A tyrosine set among leucines and basic residues on a helix is the landmark of this site on Avd, a diversity-generating retroelement protein from Chloroflexota. The site also takes in a loop of charged and aromatic residues.

The target sequence: MSESPIFVKTYDLIQWLLPRTLKFSREYRFALAVPIQNHAFALQRCLIEAARANEKRETAYHLRQADVELTLLRYKIRLSRDLRVLNFQGYEHAGRLIDEVGRLLGGWMKQRGVDDAKAS

The starting nanobody (VHH): QVQLQESGGGLVQPGGSLRLSCSASGSLSSMILVGWYRQALGKQRELVANIFLLSETNYIDSVKGRFTISRDNAKNMVYLQMNSLKPEDTAVYFCNAIRFGASPSEESTRYWGQGTQVTVSS

This is the structural model for those sequences.
Amino acid sequence: MSESPIFVKTYDLIQWLLPRTLKFSREYRFALAVPIQNHAFALQRCLIEAARANEKRETAYHLRQADVELTLLRYKIRLSRDLRVLNFQGYEHAGRLIDEVGRLLGGWMKQRGVDDAKAS
Amino acid sequence: QVQLQESGGGLVQPGGSLRLSCSASGSLSSMILVGWYRQALGKQRELVANIFLLSETNYIDSVKGRFTISRDNAKNMVYLQMNSLKPEDTAVYFCNAIRFGASPSEESTRYWGQGTQVTVSS
């Protein structure tokens, strides 16, 4: 069974984020590390549920939730850089992984006619 | 520059409640993360709760279910409702806010209030 690229890239993102966030200083554990980890796993859950849904409405719901989780993840990664919990190289790498998942998610949402529901 | 001012501290019996307020002199809608820290005598300042601009909240385990953080961006206020207070909650409570830099090369700025004393004793 071949994996869709979005699941491969989401796994790559989690595999990189988990060990890096476990190294965050204690001050940022609850403010950044744990929320980042939760967003990444929630993103993965939403994508799996979207793939398994039998109805277009269910698929659209889960894709919108995935987009929210990815957006929240982007914010916390930028905050991690700005507070110097991630160095510049870590920030750029996390950004590239997030951007790749975002492109694939956007394509999936467009293919299904899902409007982009931005968290603001 | 944004200035933060805490209020609402005081002396309360165990089991009691207090509501801390933090007023900002600038727009809170530019603050990606706002929160409360506390510092007990002889201890390091620790996070208590925070709330992101999009309303996601986080709490340390010792206050979950007892404390509630909220923000009112229109009034430039942040609140910490503290219920079921215990002697170990005694500390100076500090309001904190973090503003994102305007561009990728500009670092975020962290602002602190001066603190308000909360004392829980019989």
């Amino acid at each position: 069974m071949s994996e869709s690229p979005i699941f491969v890239k989401t796994y790559d993102l989690i595999q990189w984020l988990l060990p890096r966030t476990l190294k965050f200083s204690r001050e940022y554990r609850f403010a950044l590390a744990v929320p980042i980890q939760n967003h990444a796993f929630a993103l993965q859950r939403c994508l799996i549920e979207a793939a398994r849904a039998n109805e277009k409405r269910e698929t659209a719901y889960h894709l919108r939730q995935a987009d929210v989780e990815l957006t929240l993840l982007r914010y916390k990664i930028r905050l991690s850089r700005d507070l110097r919990v991630l160095n510049f190289q870590g920030y750029e790498h996390a950004g590239r992984l997030i951007d790749e998942v975002g492109r694939l998610l956007g394509g999936w949402m467009k293919q299904r006619g899902v409007d982009d529901a931005k968290a603001s | 520059q944004v200035q933060l001012q805490e209020s609402g501290g005081g002396l309360v019996q165990p089991g009691g409640s207090l509501r801390l307020s933090c007023s900002a002199s600038g727009s809170l809608s530019s603050m990606i993360l706002v929160g409360w820290y506390r510092q007990a005598l002889g201890k390091q300042r620790e996070l208590v709760a925070n709330i992101f601009l999009l309303s996601e909240t986080n709490y340390i385990d010792s206050v979950k279910g007892r404390f509630t953080i909220s923000r009112d961006n229109a009034k430039n206020m942040v609140y910490l409702q503290m219920n079921s207070l215990k002697p170990e909650d005694t500390a100076v409570y500090f309001c904190n806010a973090i503003r994102f830099g305007a561009s990728p090369s500009e670092e975020s700025t962290r602002y602190w209030g001066q603190g308000t004393q909360v004392t829980v004793s019989s």

Everything said here about binding, structures and outcomes alike, comes from computed predictions and not from measurement. Numbering runs sequentially along each chain, with no antibody scheme applied, and every swap is in the nanobody. The starting design has no reliably predicted placement on Avd.

The first design swaps Y to L at position 59 in CDR2, plus S to F at 103 and R to Q at 110 in CDR3, and it ranks better than the start. A defined complex now emerges. Binder F103 makes a backbone hydrogen bond to target R78, binder Q110 grazes target Y28 and L83, and binder L59 has no lasting contact. None can be credited alone, and all three are carried forward.

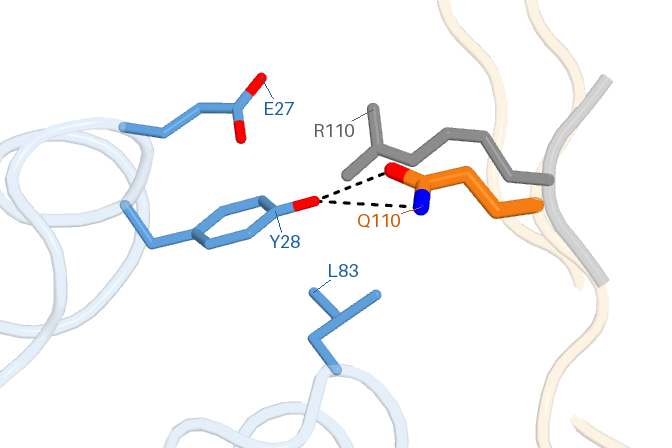
R to Q at position 110 near target E27, Y28 and L83, with the old side chain in gray, the new one in orange and target residues in blue. Only one of the repeated predictions is pictured each time, with dashes for its possible hydrogen bonds; the text follows the consensus of the predictions, so the two can differ.

With L to G at position 53 in CDR2, predicted affinity is higher. The leucine lay against target Y75, while the glycine makes no stable contact, so the contacts don't explain the gain. Glycine may give the loop room or backbone freedom to settle more comfortably. This becomes the best design so far.

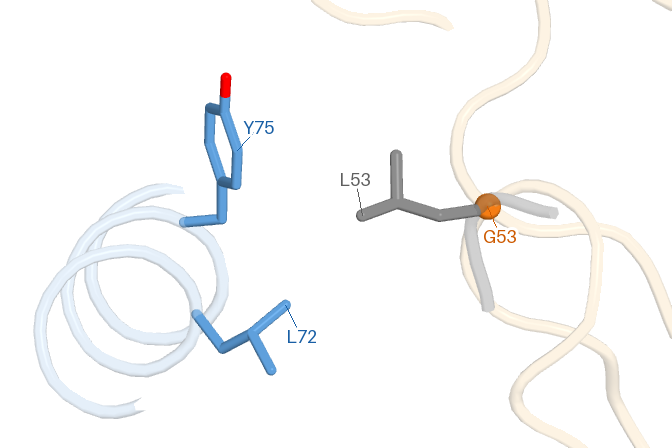
L to G at position 53, with target L72 and Y75.

Swapping N to G at position 58 in CDR2 is predicted to be harmful. The asparagine hydrogen-bonds to the backbone of F30 in the target's loop, and glycine, with no amide side chain, offers nothing in its place. Losing that tie is the likely cost, and the asparagine stays.

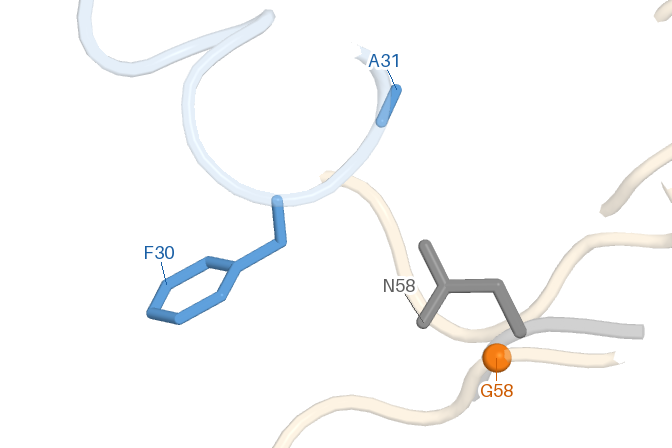
N to G at position 58, beside target F30 and A31.

The design with P to G at position 104 in CDR3 ranks far worse. The proline's backbone hydrogen bond to target R81 disappears. Binder F103 also loses its bond to target R78, and binder F52 comes off target L79, while a new hydrogen bond from binder Q110 to target Y28 fails to compensate. Proline restricts a backbone and glycine frees it, so the proline plausibly holds CDR3 in shape along the helix. It is retained.

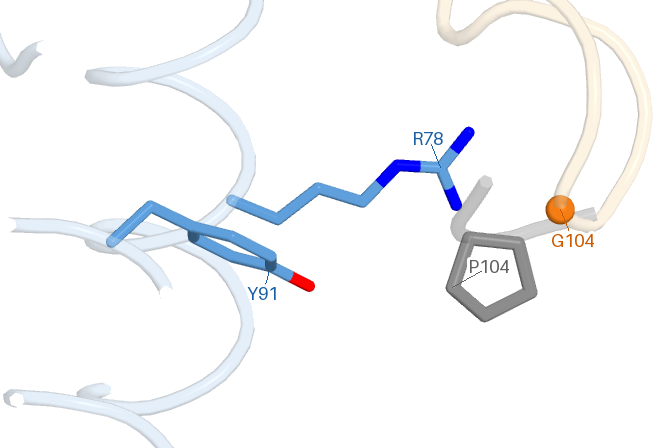
P to G at position 104, with target R78 and Y91.

G to D at position 101 in CDR3 is predicted to be beneficial. The glycine's backbone hydrogen bond to target R78 is gone and the aspartate finds no regular partner, but the nanobody shifts on the target. Binder I32 now rests on target Y75, binder L33 meets target L79, and binder Y37 hydrogen-bonds to target Y28. In exchange, binder R45 gives up a salt bridge with target E27, and binder L47 leaves target F30 and A31. The gain seems to come from this new seating, and the swap joins the best design so far.

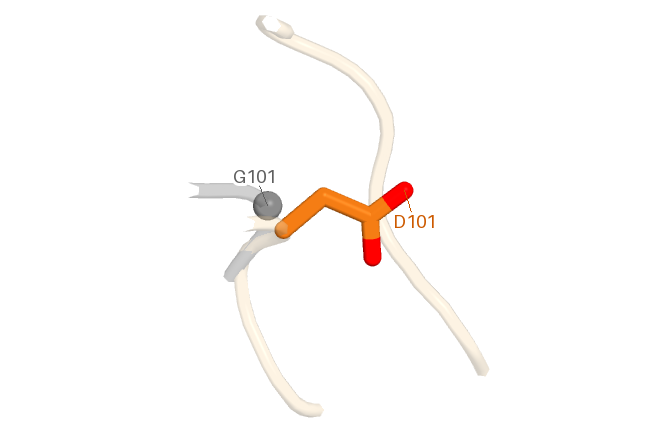
G to D at position 101, with the old binder laid onto the new pose and no target residue near enough to draw.

Combining N to T at position 50 with F to L at 52, both in CDR2, gives much lower predicted affinity. No dependable complex is modelled. Before the swaps, binder N50 only brushes target A31, whereas binder F52 nestles among target L72, Y75, K76 and L79. Leucine probably cannot cover that patch as a flat ring does, though the threonine may share the blame. Neither swap is kept.

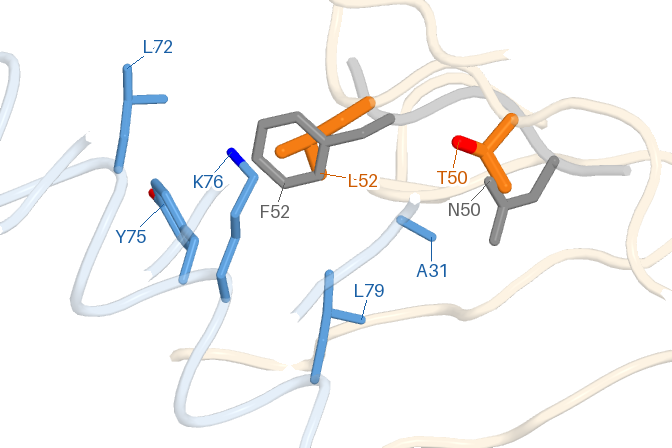
F to L at position 52 and N to T at 50, with target A31, L72, Y75, K76 and L79.

I to L at position 98 in CDR3 is predicted to be strongly deleterious. The isoleucine sits against target L79 and L83, and with leucine the nanobody has no convincing placement. These side chains match in size and differ in where they branch, which suggests that shape matters in the present arrangement. The best design so far is unchanged.

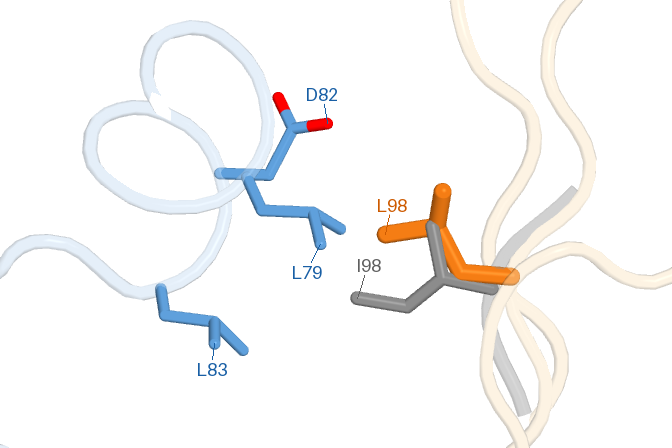
I to L at position 98, near target L79, D82 and L83.

N to G at position 58, now tried with aspartate at 101, ranks far worse. In this background the CDR2 asparagine leans on target A31, and without it the model cannot settle on a complex. Its partner differs from before, but both results suggest that the side chain helps secure the target's loop. The swap is dropped.

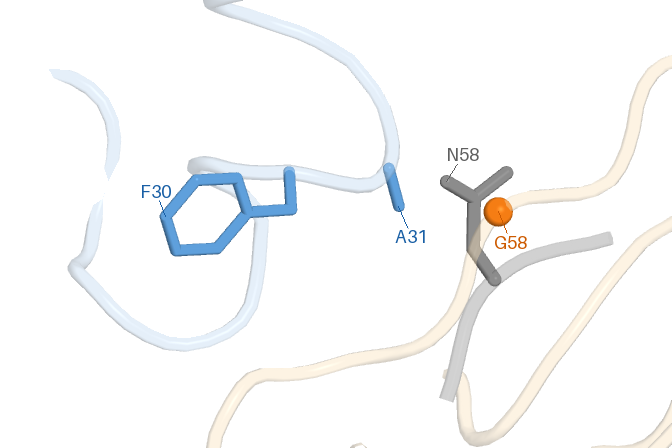
N to G at position 58, with target F30 and A31.

The next design has L to F at position 33 in CDR1, with F to Y at 100 and S to D at 108 in CDR3, and its predicted affinity is lower. Binder F33 reaches target L83 as well as the L79 that leucine touched. Binder Y100 still lies on target Y75 and R78, but trades the phenylalanine's packing on target L79 for hydrogen bonds to that residue's backbone and to target D82. Binder D108 loses the serine's hydrogen bond to target D82, perhaps because the two acids repel.

Elsewhere, binder Y37 gains packing on target Y28, binder I32 and F52 come away from target Y75, and binder E106 loses its backbone bond to target R81. The cost can't be assigned to one swap, and none is carried forward.

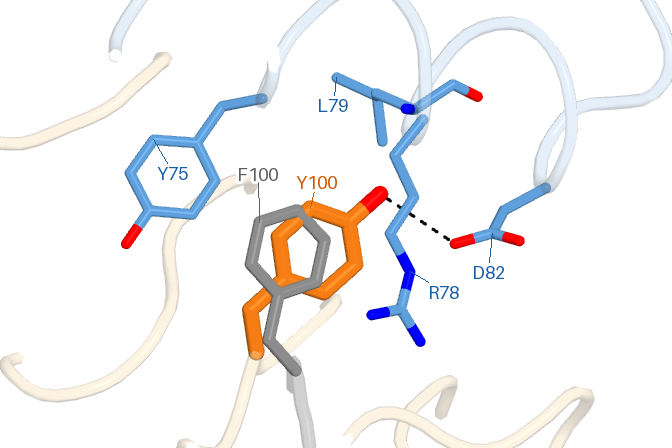
F to Y at position 100, among target Y75, R78, L79 and D82.

Swapping I to R at position 98 in CDR3 is predicted to be very harmful. The isoleucine's contact with target L79 and L83 gives way to no clear binding mode. A long, charged side chain is presumably a poor match for those leucines, even with the acidic target D82 nearby. The arginine is discarded.

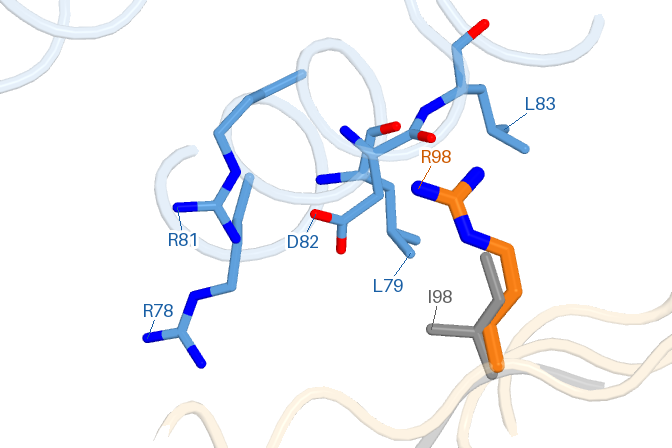
I to R at position 98, with the variant laid onto the earlier design's pose beside target R78, L79, R81, D82 and L83.

Pairing I to L at position 98 with D to G at 101, both in CDR3, ranks better than the best design so far. The leucine takes over the isoleucine's packing on target L79 and L83, and the restored glycine regains the backbone bond to target R78 that aspartate lacked. Binder F103 and P104 pick up backbone bonds to target R78 and R81 respectively, and binder K64 settles on target F30. Binder I32 and L33 let go of target Y75 and L79.

Only position 101 separates this design from the earlier one with leucine at 98, so the leucine's effect depends on that neighbour. Glycine may let CDR3 adopt a shape that accommodates it. Both swaps are kept.

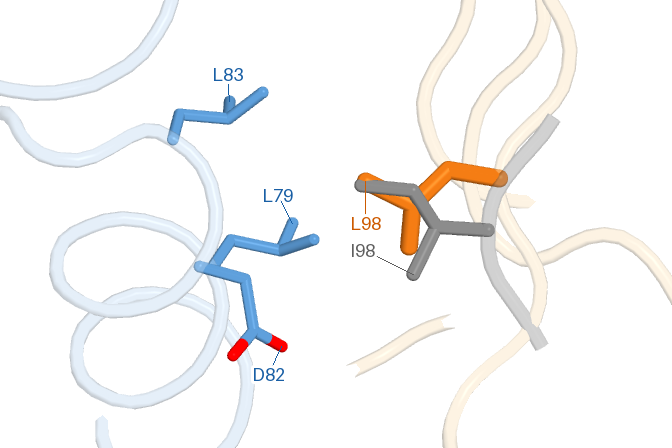
I to L at position 98, with target L79, D82 and L83.

With F to L at position 100 and E to G at 106 in CDR3, predicted affinity is far lower. The phenylalanine had spanned target Y75, R78 and L79, and the glutamate had a backbone bond to target R81, but the variant cannot be placed with confidence. A smaller hydrophobic surface, a floppier loop or both could be responsible. Neither swap stays.

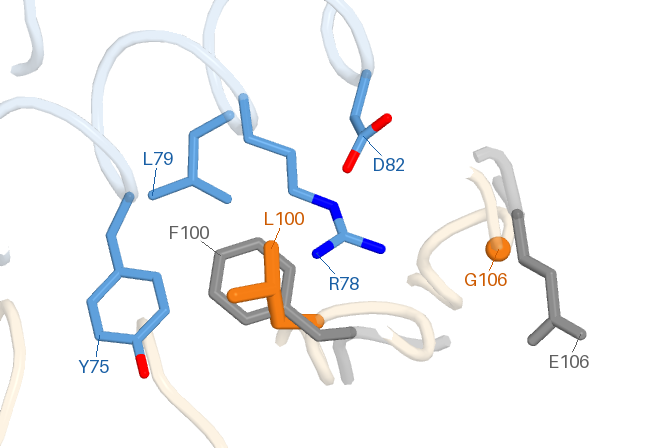
F to L at position 100 and E to G at 106, with target Y75, R78, L79 and D82.

A design with F to M at position 100, S to K at 105 and S to H at 108, all in CDR3, ranks far worse. Its placement on Avd is uncertain. Methionine lacks the ring that lay across target Y75, R78 and L79. Lysine brings positive charge where serine skimmed target R81, and histidine adds bulk where serine fitted against target D82 and hydrogen-bonded to it. Any of these could hurt, and all are set aside.

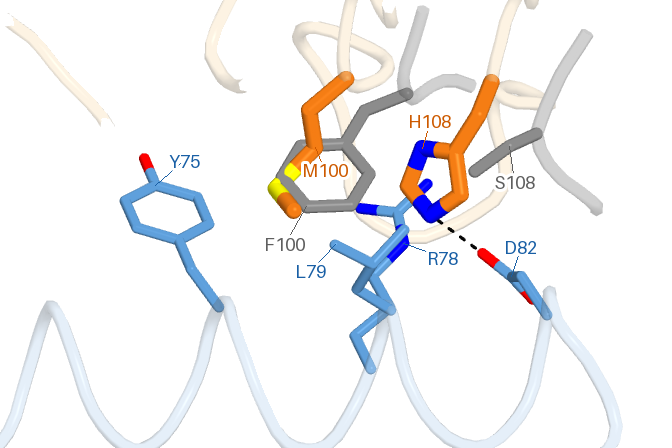
F to M at position 100 and S to H at 108, with target Y75, R78, L79 and D82.

F to Y at position 52 in CDR2 together with G to R at 101 in CDR3 is predicted to be strongly deleterious. No trustworthy complex results. The first swap adds a hydroxyl to the ring lying among target L72, Y75, K76 and L79. The second puts a positive side chain on a residue whose backbone bonded to target R78, itself positive. This design can't separate the two effects, and it is not carried forward.

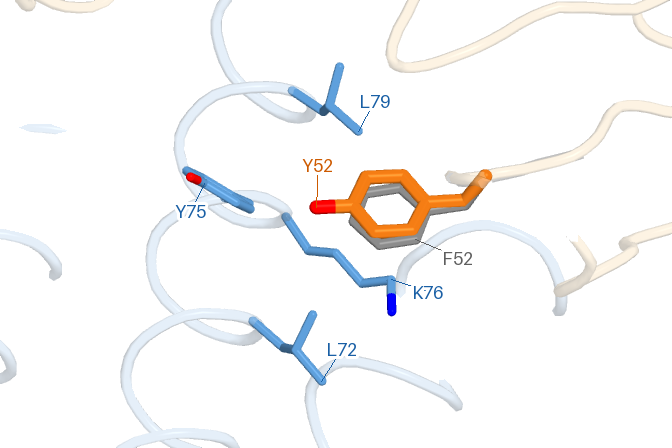
F to Y at position 52, with the variant laid onto the earlier design's pose beside target L72, Y75, K76 and L79.

On its own, F to Y at position 52 ranks far worse. The tyrosine leaves the phenylalanine's patch of target L72, Y75, K76 and L79 and only grazes target D82, while binder L47 loses its backbone bond to target E27. The hydroxyl alone is therefore enough to upset the modelled interface, probably because the patch offers it neither room nor a polar partner. Phenylalanine stays.

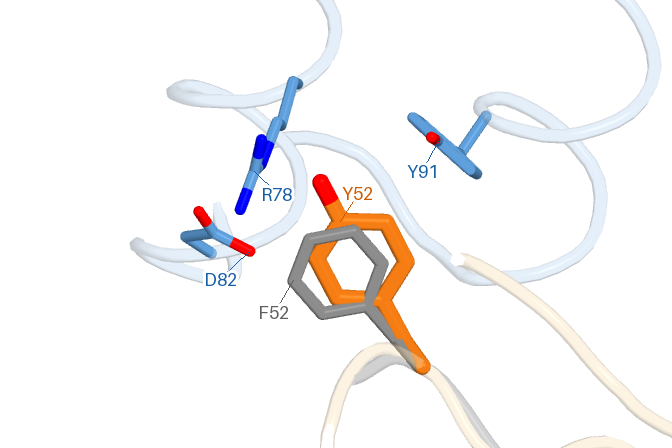
F to Y at position 52, with the old binder laid onto the new pose and target R78, D82 and Y91 drawn.

Swapping F to V at position 52 gives much lower predicted affinity. The ring's contacts with target L72, Y75, K76 and L79 are replaced by no well-defined complex. Valine is hydrophobic but short, and likely can't reach across successive turns of the helix. It is not kept.

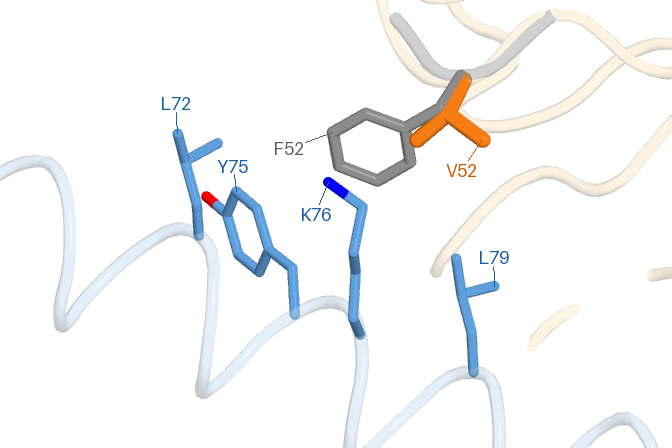
F to V at position 52, with the variant laid onto the earlier design's pose beside target L72, Y75, K76 and L79.

The best design overall is the one that pairs leucine at 98 with the restored glycine at 101. It ranks far better than the start and has a confidently predicted interface. Its net swaps are L to G at position 53, Y to L at 59, I to L at 98, S to F at 103 and R to Q at 110.

Its sequence: QVQLQESGGGLVQPGGSLRLSCSASGSLSSMILVGWYRQALGKQRELVANIFGLSETNLIDSVKGRFTISRDNAKNMVYLQMNSLKPEDTAVYFCNALRFGAFPSEESTQYWGQGTQVTVSS

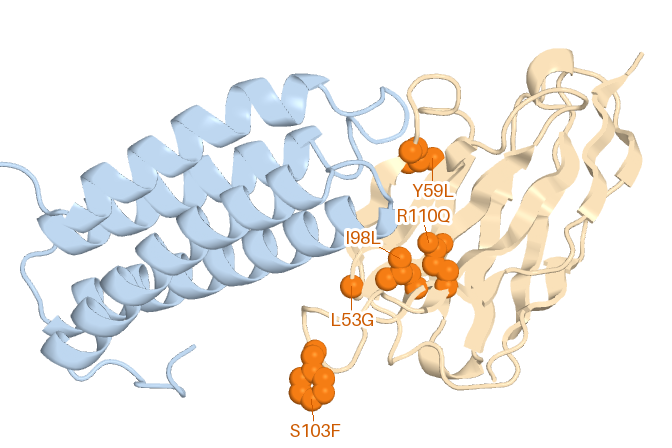
The whole final complex, with the target in pale blue, the binder in pale orange and side chains that differ from the start as orange spheres.

For this target, the predictions favor well-fitted hydrophobic side chains around L79 on its helix. Binder F52 covers target L72, Y75, K76 and L79, and neither tyrosine nor valine substitutes for it. Binder F100 lies across target Y75, R78 and L79, and also looks best as phenylalanine, although it is only ever replaced alongside other swaps. Binder position 98 needs an aliphatic side chain against target L79 and L83, with leucine favored when 101 is glycine but not when it is aspartate.

Around that core, the predictions favor a CDR3 shaped for backbone hydrogen bonds, from binder G101 and F103 to target R78 and from binder P104 and E106 to target R81. The small, polar binder S108 bonds to target D82, and binder E56, D61 and E107 form salt bridges with target K76, R26 and R84 respectively. The target's loop residues E27, Y28, F30 and A31 are held by binder N58 and the framework's Y37, L47, I60, D61 and K64.

In the binder, the predictions argue against glycine at 58 or 104, even though it is preferred to leucine at 53. They also argue against arginine at 98, and against a smaller or more polar side chain at 52.